A site that combines an exposed β-strand, hydrophobic side chains and scattered charges poses a chemical problem: a binder must cover the oily surface while replacing the water it strips from polar groups. Here the site belonged to a nucleotidyltransferase domain-containing protein from Mucilaginibacter, and its partner was an 82-residue minibinder. All structures were computer models, and all effects on binding were predicted from them rather than measured.

Target: MITAFNLIRETLHHNSDITGPISAFAFGSATRPDTKPNDMDLLIVYHEAWQPELIRQLLRDIHLPIHLIFMLPDEQIETNFIALQECIALEF

Starting binder: MEKRVYRFPGAKIILVPASEDPANVELIIKKEGVSEEGDPLYRFLLELSPEEANDPKLKDEKLERYVDIFAEVIKEYLKRRQ

Predicted starting complex, target first:
């Protein structure tokens, strides 16, 4: 779990010059200490229409089952997704 | 994948393919009463892992979990906008 978070963070950090600004948040079972996570749920808050495809490509090479949900900033705010799902920010 | 529709009080959630890649799914939210051709309230892009995208049982389980998550999100959204 911690290694998975670090791998994702490092991948996004090292490619930040091509992805442009985004925010990433983990949610679901991988954020809980008493689970046996087989996968990783991420919320990606993006700003430009071209970003989701690039993020998909970057994270595809990580050897973990990663699931992505993409939201624009206003969509996250209006739905309150981060608070409702108790998301954890991935600082990178 | 085939189009899937989940109905809730006040809204519905629609799942459709987002591309030729079976991992790419679009989750569409429409308010109750909006026609099939009407504008969605939200349209979210989802990506599943390759393992789930290619295993019908795992795909169904994950998509249903996301439907449950977004059903809760919609309930709170609609409640605030009464």
């Amino acid at each position: 779990m911690i290694t998975a978070f670090n791998l994702i963070r490092e991948t996004l950090h090292h490619n930040s010059d091509i992805t442009g600004p985004i925010s990433a948040f983990a949610f679901g079972s991988a954020t809980r200490p008493d689970t046996k996570p087989n996968d990783m749920d991420l919320l990606i808050v993006y700003h430009e229409a071209w970003q989701p495809e690039l993020i998909r490509q970057l994270l595809r090479d990580i050897h973990l089952p990663i699931h992505l949900i993409f939201m624009l900033p206003d969509e996250q705010i209006e739905t309150n997704f981060i608070a409702l799902q108790e998301c954890i920010a991935l600082e990178f | 994948m085939e189009k899937r529709v989940y109905r809730f009080p006040g809204a519905k959630i629609i799942l459709v393919p987002a591309s030729e890649d079976p991992a790419n799914v679009e989750l569409i939210i429409k308010k109750e009463g909006v026609s099939e051709e009407g504008d969605p309230l939200y349209r979210f892009l989802l990506e599943l892992s390759p393992e789930e995208a290619n295993d019908p049982k795992l795909k169904d389980e994950k998509l249903e979990r996301y439907v449950d998550i977004f059903a809760e999100v919609i309930k709170e959204y609609l409640k605030r906008r009464q």

The binder's fourth strand paired with the target's backbone at Leu68 and Phe70, with both binder helices adding contacts. Each trial mutated the template, meaning the best design so far.

## Trial 1: Y66K

Tyr66, on the binder's second helix, touched target Phe27 and Ile69 and hydrogen-bonded to Asp41. With Y66K, predicted engagement was enhanced, and the variant became the template. The lysine kept the Ile69 contact, hydrogen-bonded to target His67 and took over binder Lys62's salt bridge to Asp41. A hydrocarbon stem with a charged tip probably suited this boundary between oily and acidic surfaces.

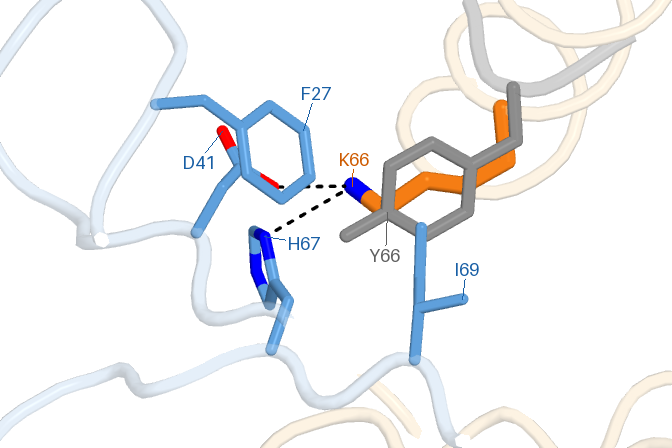
Y66K beside target Phe27, Asp41, His67 and Ile69, with the old side chain gray, the new one orange and target residues blue. Throughout, dashed lines are the polar contacts of just the one model drawn; the text goes by what most predictions agree on, which may be fewer bonds.

## Trial 2: R43Q+F44Y

On the binder's fourth strand, Arg43 grazed target Glu75, while Phe44 rested against Met71 and Glu75. The pair was flagged for a large drop in predicted affinity. The variant could not be placed reliably, so no contacts explained the loss.

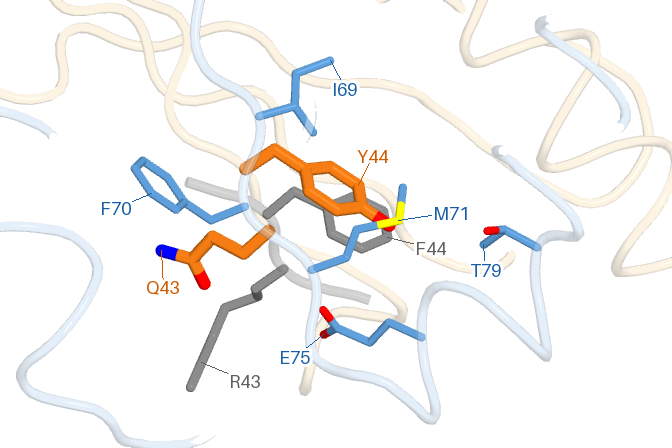
R43Q+F44Y with target Ile69, Phe70, Met71, Glu75 and Thr79.

## Trial 3: Y42F+E52H

Binder strand residue Tyr42 touched target Glu75 and Thr79 and hydrogen-bonded to Glu78. Glu52, on the binder's first helix, hydrogen-bonded to target His67 but sat near negatively charged Asp39. The variant was modelled as tighter and became the template. Phe42 lay against Glu78 and Thr79, while His52 kept the hydrogen bond and touched target Asp39 and Pro65. Binder Ser49 gained backbone hydrogen bonds. Relief of charge repulsion plausibly helped, though neither mutation was tested alone.

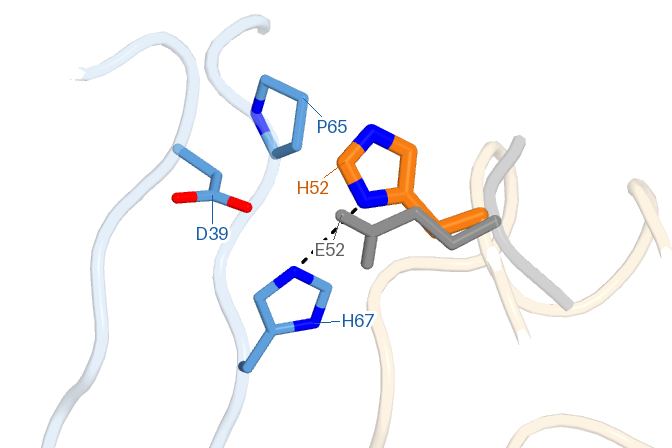
E52H with target Asp39, Pro65 and His67.

## Trial 4: L45F+R80D

Binder strand residue Leu45 touched target Pro52 and Phe70, and Arg80, on the second helix, hydrogen-bonded to target Glu78's backbone. Once mutated, the binder was expected to grip more loosely. Phe45 kept its backbone bond to Phe70 but lost the packing, and Asp80 found no lasting partner. Either loss could have mattered.

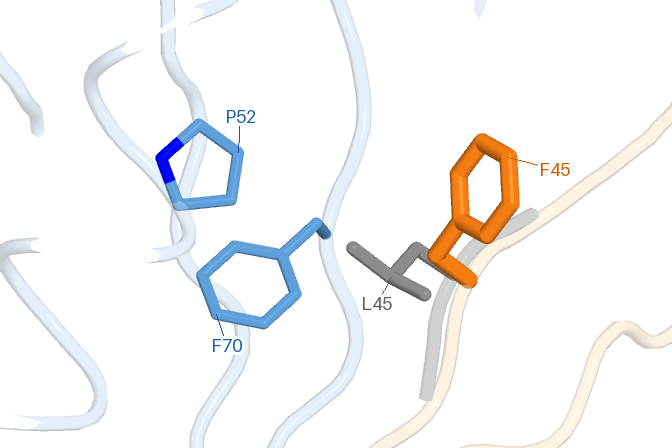
L45F with target Pro52 and Phe70.

## Trial 5: F42K+L46F

On the binder's strand, Phe42 met target Glu78 and Thr79, and Leu46 met target Ile69. Per the model, these mutations lowered affinity sharply. Lys42 formed a salt bridge with Glu78, while Phe46 still reached Ile69. The ion pair may have poorly replaced aromatic packing, or Phe46 may have fitted badly.

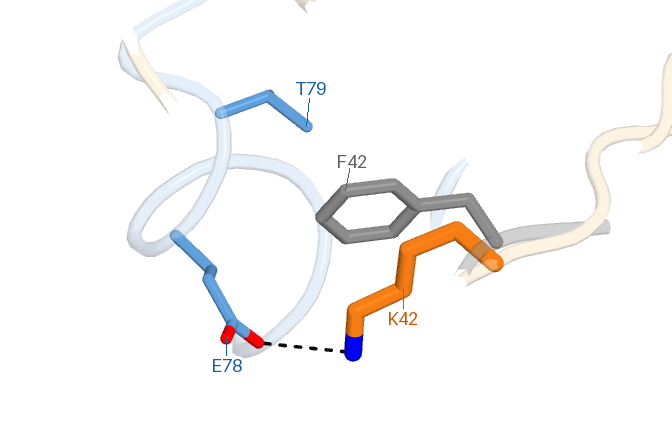
F42K with target Glu78 and Thr79.

## Trial 6: F44N+E47Q

Binder Phe44 covered target Met71 and Glu75; farther along the strand, Glu47 formed salt bridges with target Arg56 and Arg60. Computed binding was greatly weakened. Asn44 only brushed the surface, and Gln47 traded the salt bridges for a hydrogen bond to Arg56. Lost hydrophobic cover was a plausible, unisolated cause.

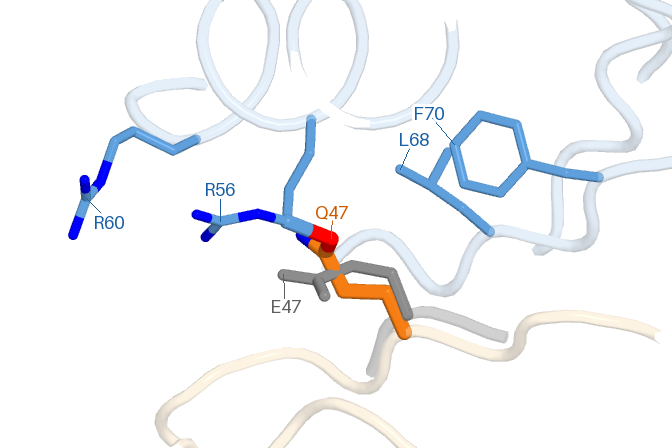
E47Q with target Arg56, Arg60, Leu68 and Phe70.

## Trial 7: L45F+R80I

Binder Leu45, against target Pro52 and Phe70, was changed again alongside Arg80, the partner of target Glu78's backbone. Predicted engagement was impaired. Phe45 again kept only its backbone bond, and Ile80 made no stable contact. The repeat cast suspicion on L45F, although both trials also removed the arginine.

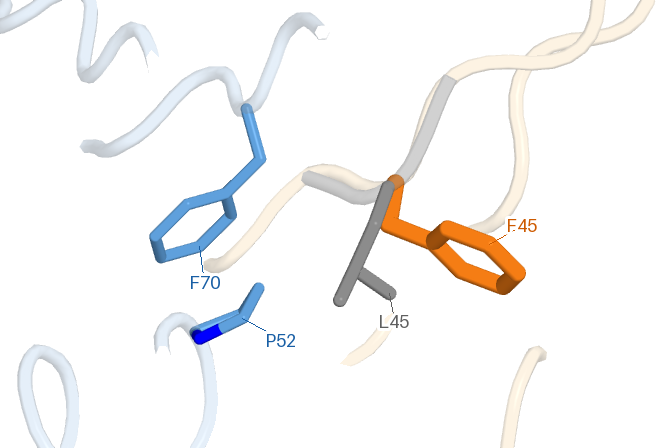
L45F beside target Pro52 and Phe70.

## Trial 8: P50Q

Pro50, in the binder's first helix, scarcely reached target Arg60. Predicted affinity stayed about flat with P50Q, and the template was retained. Gln50 settled against Arg60, but an extra contact with a flexible side chain apparently added little.

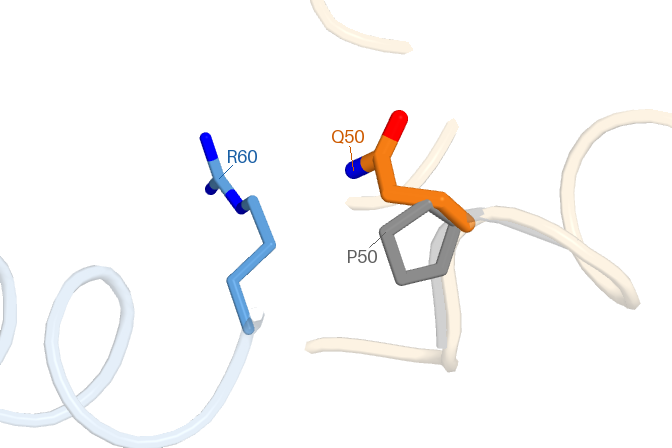
P50Q with target Arg60.

## Trial 9: E47V+S49P

Binder Glu47 paired with target Arg56 and Arg60, while Ser49, in the following loop, touched target Pro65 and hydrogen-bonded through its backbone to Ile66 and His67. The variant was predicted to bind more tightly and became the template. Val47 kept the backbone bond to target Leu68 and contacted Arg56, Leu68 and Phe70. Pro49 nestled against target Pro65, Ile66 and His67. Together, nonpolar packing and a stiffer loop may have outweighed the lost polar bonds.

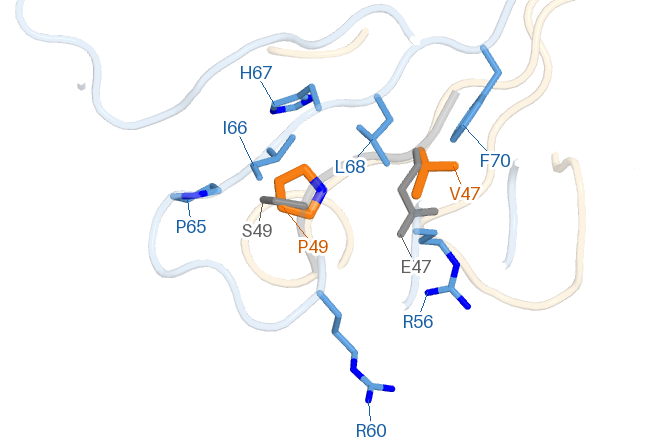
E47V+S49P with target Arg56, Arg60, Pro65, Ile66, His67, Leu68 and Phe70.

## Trial 10: L46V+F70R

Binder Leu46 touched target Ile69, and the binder's own Phe70, on the second helix, met target Ile69, Met71 and Phe81. With both mutated, the modelled grip was far looser. Both new residues reached only Ile69. Placing a charge in this hydrophobic patch was probably costly, though the shorter valine may have contributed.

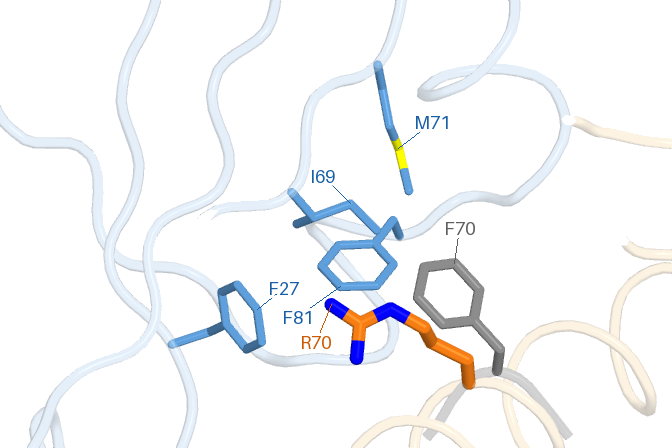
F70R with target Phe27, Ile69, Met71 and Phe81.

## Trial 11: L48I+E76M

Binder loop residue Leu48 leaned on target His67, and Glu76, on the second helix, on target Leu84. Per the model, affinity hardly changed, so neither mutation was kept. Ile48 only skimmed His67, binder Lys66 lost its hydrogen bond there, and Met76 still met Leu84. The effects may have been small or offsetting.

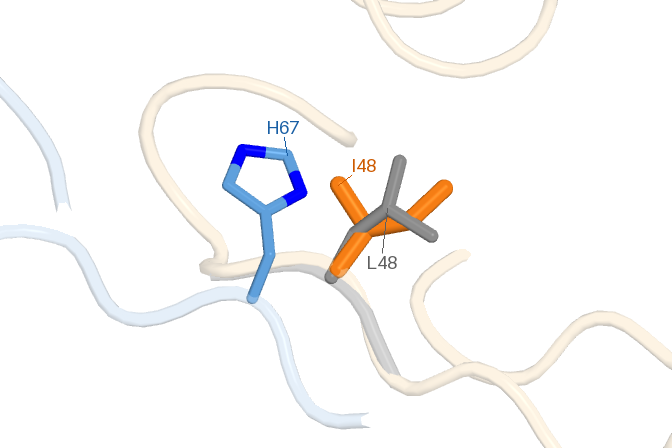
L48I with target His67.

## Trial 12: F42A+L46F

Binder Phe42 lay against target Glu78 and Thr79, and Leu46 against target Ile69. Computed binding was much weaker. Ala42 lost hold of the target, Phe46 gained no partner, and binder Arg80 lost its hydrogen bond. This again suggested a need for the ring at 42, but L46F accompanied both removals.

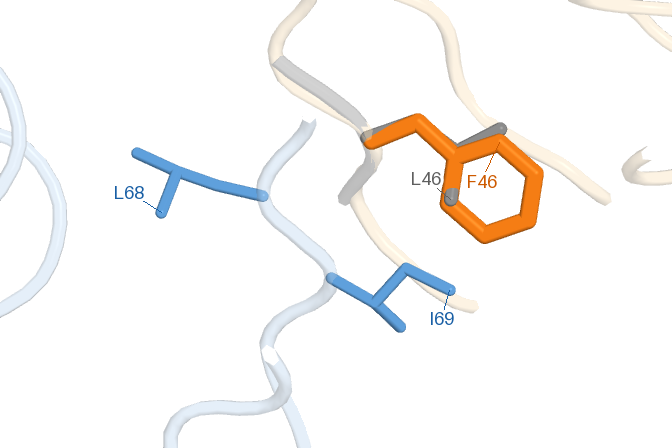
L46F with target Leu68 and Ile69.

## Trial 13: L46F+V47Q

Binder Leu46 contacted target Ile69, and neighboring Val47 contacted target Arg56, Leu68 and Phe70. With these mutations, predicted engagement was impaired. Phe46 stayed on Ile69, while Gln47 kept the backbone bond to Leu68 but lost the packing there. Compact aliphatic side chains seemed to fit this stretch better.

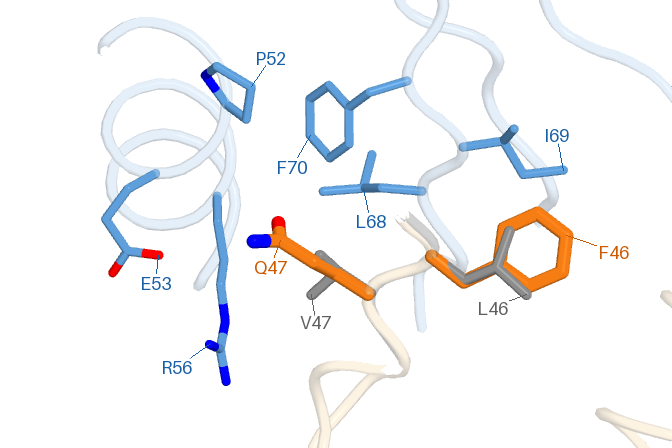
L46F+V47Q with target Arg56, Leu68, Ile69 and Phe70.

## Trial 14: D21R+L48Y

In the binder's loops, Asp21 formed a salt bridge with target Arg56, and Leu48 touched target His67. Predicted affinity fell steeply. No dependable binding geometry emerged, so repulsion between arginines and crowding by tyrosine remained conjectures.

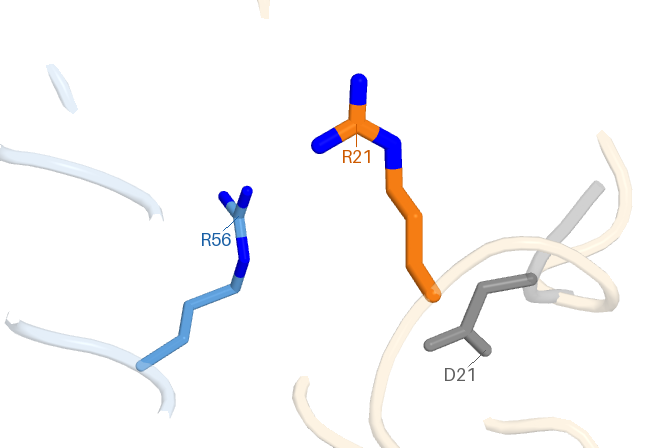
D21R with target Arg56.

## Trial 15: R43H+L48K

Binder Arg43 grazed target Glu75, and Leu48 rested on target His67. The variant was modelled as far looser. His43 remained marginal, and Lys48 left His67, merely brushing target Ile66. Binder Lys66 also lost His67, suggesting that the cluster around this histidine had been disturbed.

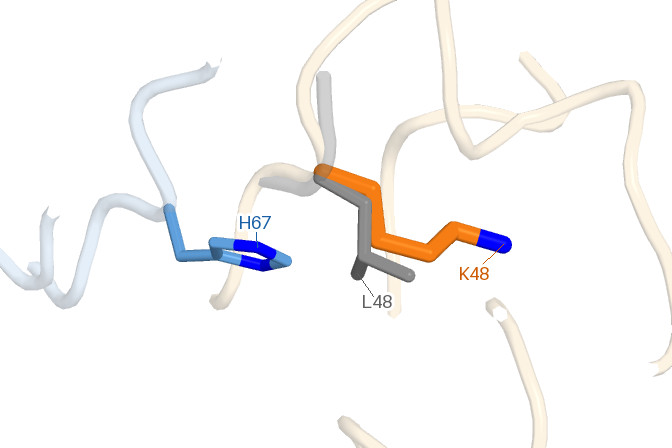
L48K with target His67.

## Trial 16: E51V+H52K

On the binder's first helix, Glu51 touched target Pro65, while His52 met target Asp39 and hydrogen-bonded to His67. Once mutated, the binder was expected to hold more loosely. Neither replacement kept a stable contact, and binder Leu48 lost His67. A positive charge apparently could not replace the original pair's fit.

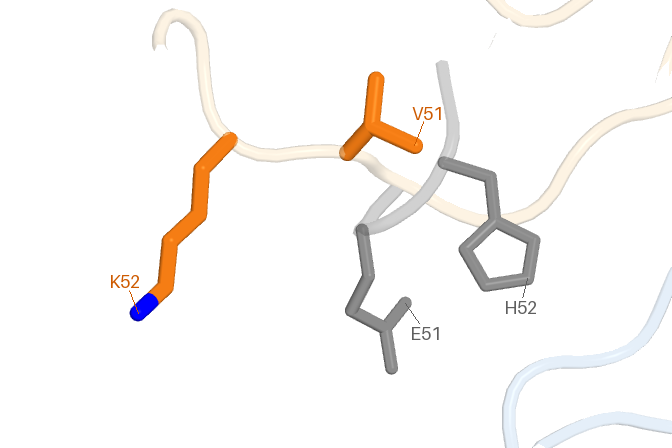
E51V+H52K, with the old binder laid onto the new pose and no target residue near enough to draw.

## Trial 17: D21L

Binder Asp21, the salt-bridge partner of target Arg56, was mutated alone. Per the model, D21L lowered affinity greatly. The complex was too uncertain to interpret, but leucine cannot form that salt bridge, which suggested that the charge pair, or aspartate's shaping of the loop, mattered.

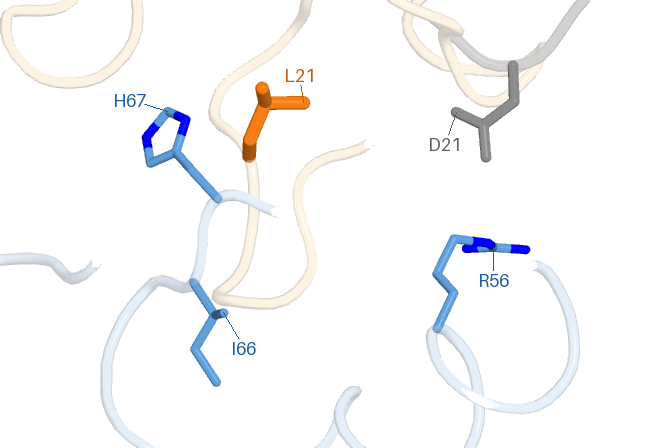
D21L laid onto the earlier design's pose, with target Arg56, Ile66 and His67.

## Trial 18: F70I+R80M

Binder Phe70 covered target Ile69, Met71 and Phe81, and Arg80 bonded to target Glu78's backbone. Computed binding was essentially unchanged, and the template stayed. Ile70 retained only Phe81 and Met80 had no steady partner, while binder Val73 gained target Leu84. Hydrophobicity at 70 may have sufficed, and Arg80 looked dispensable, strengthening the earlier suspicion of L45F.

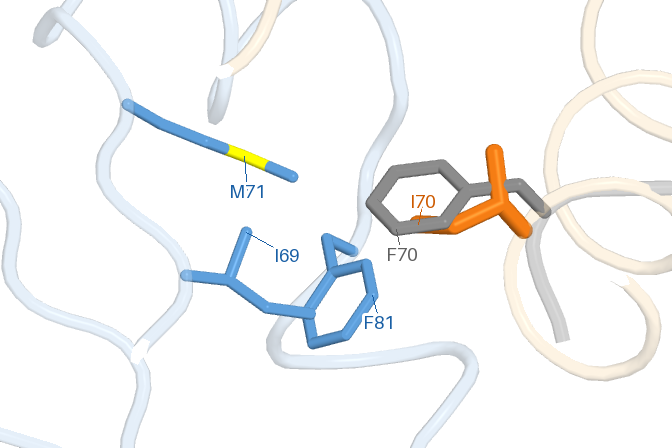
F70I with target Ile69, Met71 and Phe81.

## What the predictions favored

The best design came from trial 9 and carried Y42F+E47V+S49P+E52H+Y66K. It was predicted to bind far better than the start, with a confidently modelled interface.

Final binder: MEKRVYRFPGAKIILVPASEDPANVELIIKKEGVSEEGDPLFRFLLVLPPEHANDPKLKDEKLERKVDIFAEVIKEYLKRRQ

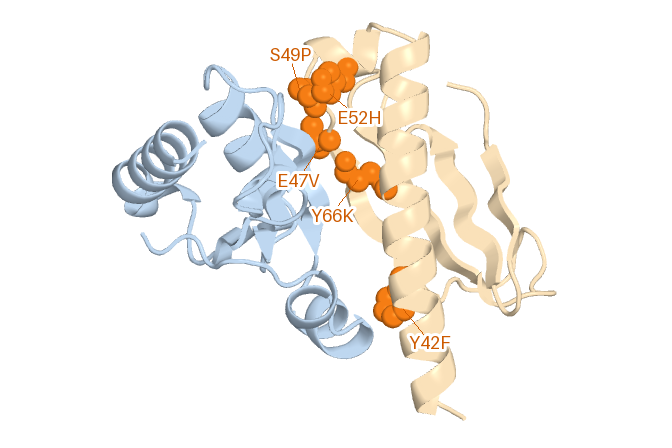
The final complex, with the target pale blue, the binder pale orange and side chains that differ from the start as orange spheres.

The predictions favored a binder strand paired with target Leu68 and Phe70, bearing phenylalanines at 42 and 44 and aliphatic residues at 45 to 47. Around target His67, they favored binder Leu48, Pro49 and His52, and over target Phe81, a hydrophobic residue at binder position 70. The clearest evidence, from single mutations, supported two charges: binder Lys66 facing target Asp41, and binder Asp21 facing target Arg56.

The predictions argued against removing that aspartate. Less certainly, because the mutations came in pairs, they disfavored an acid or lysine at 52, positive charges at 42, 48 or 70, polar groups at 44, and bulky rings at 45, 46 or 48.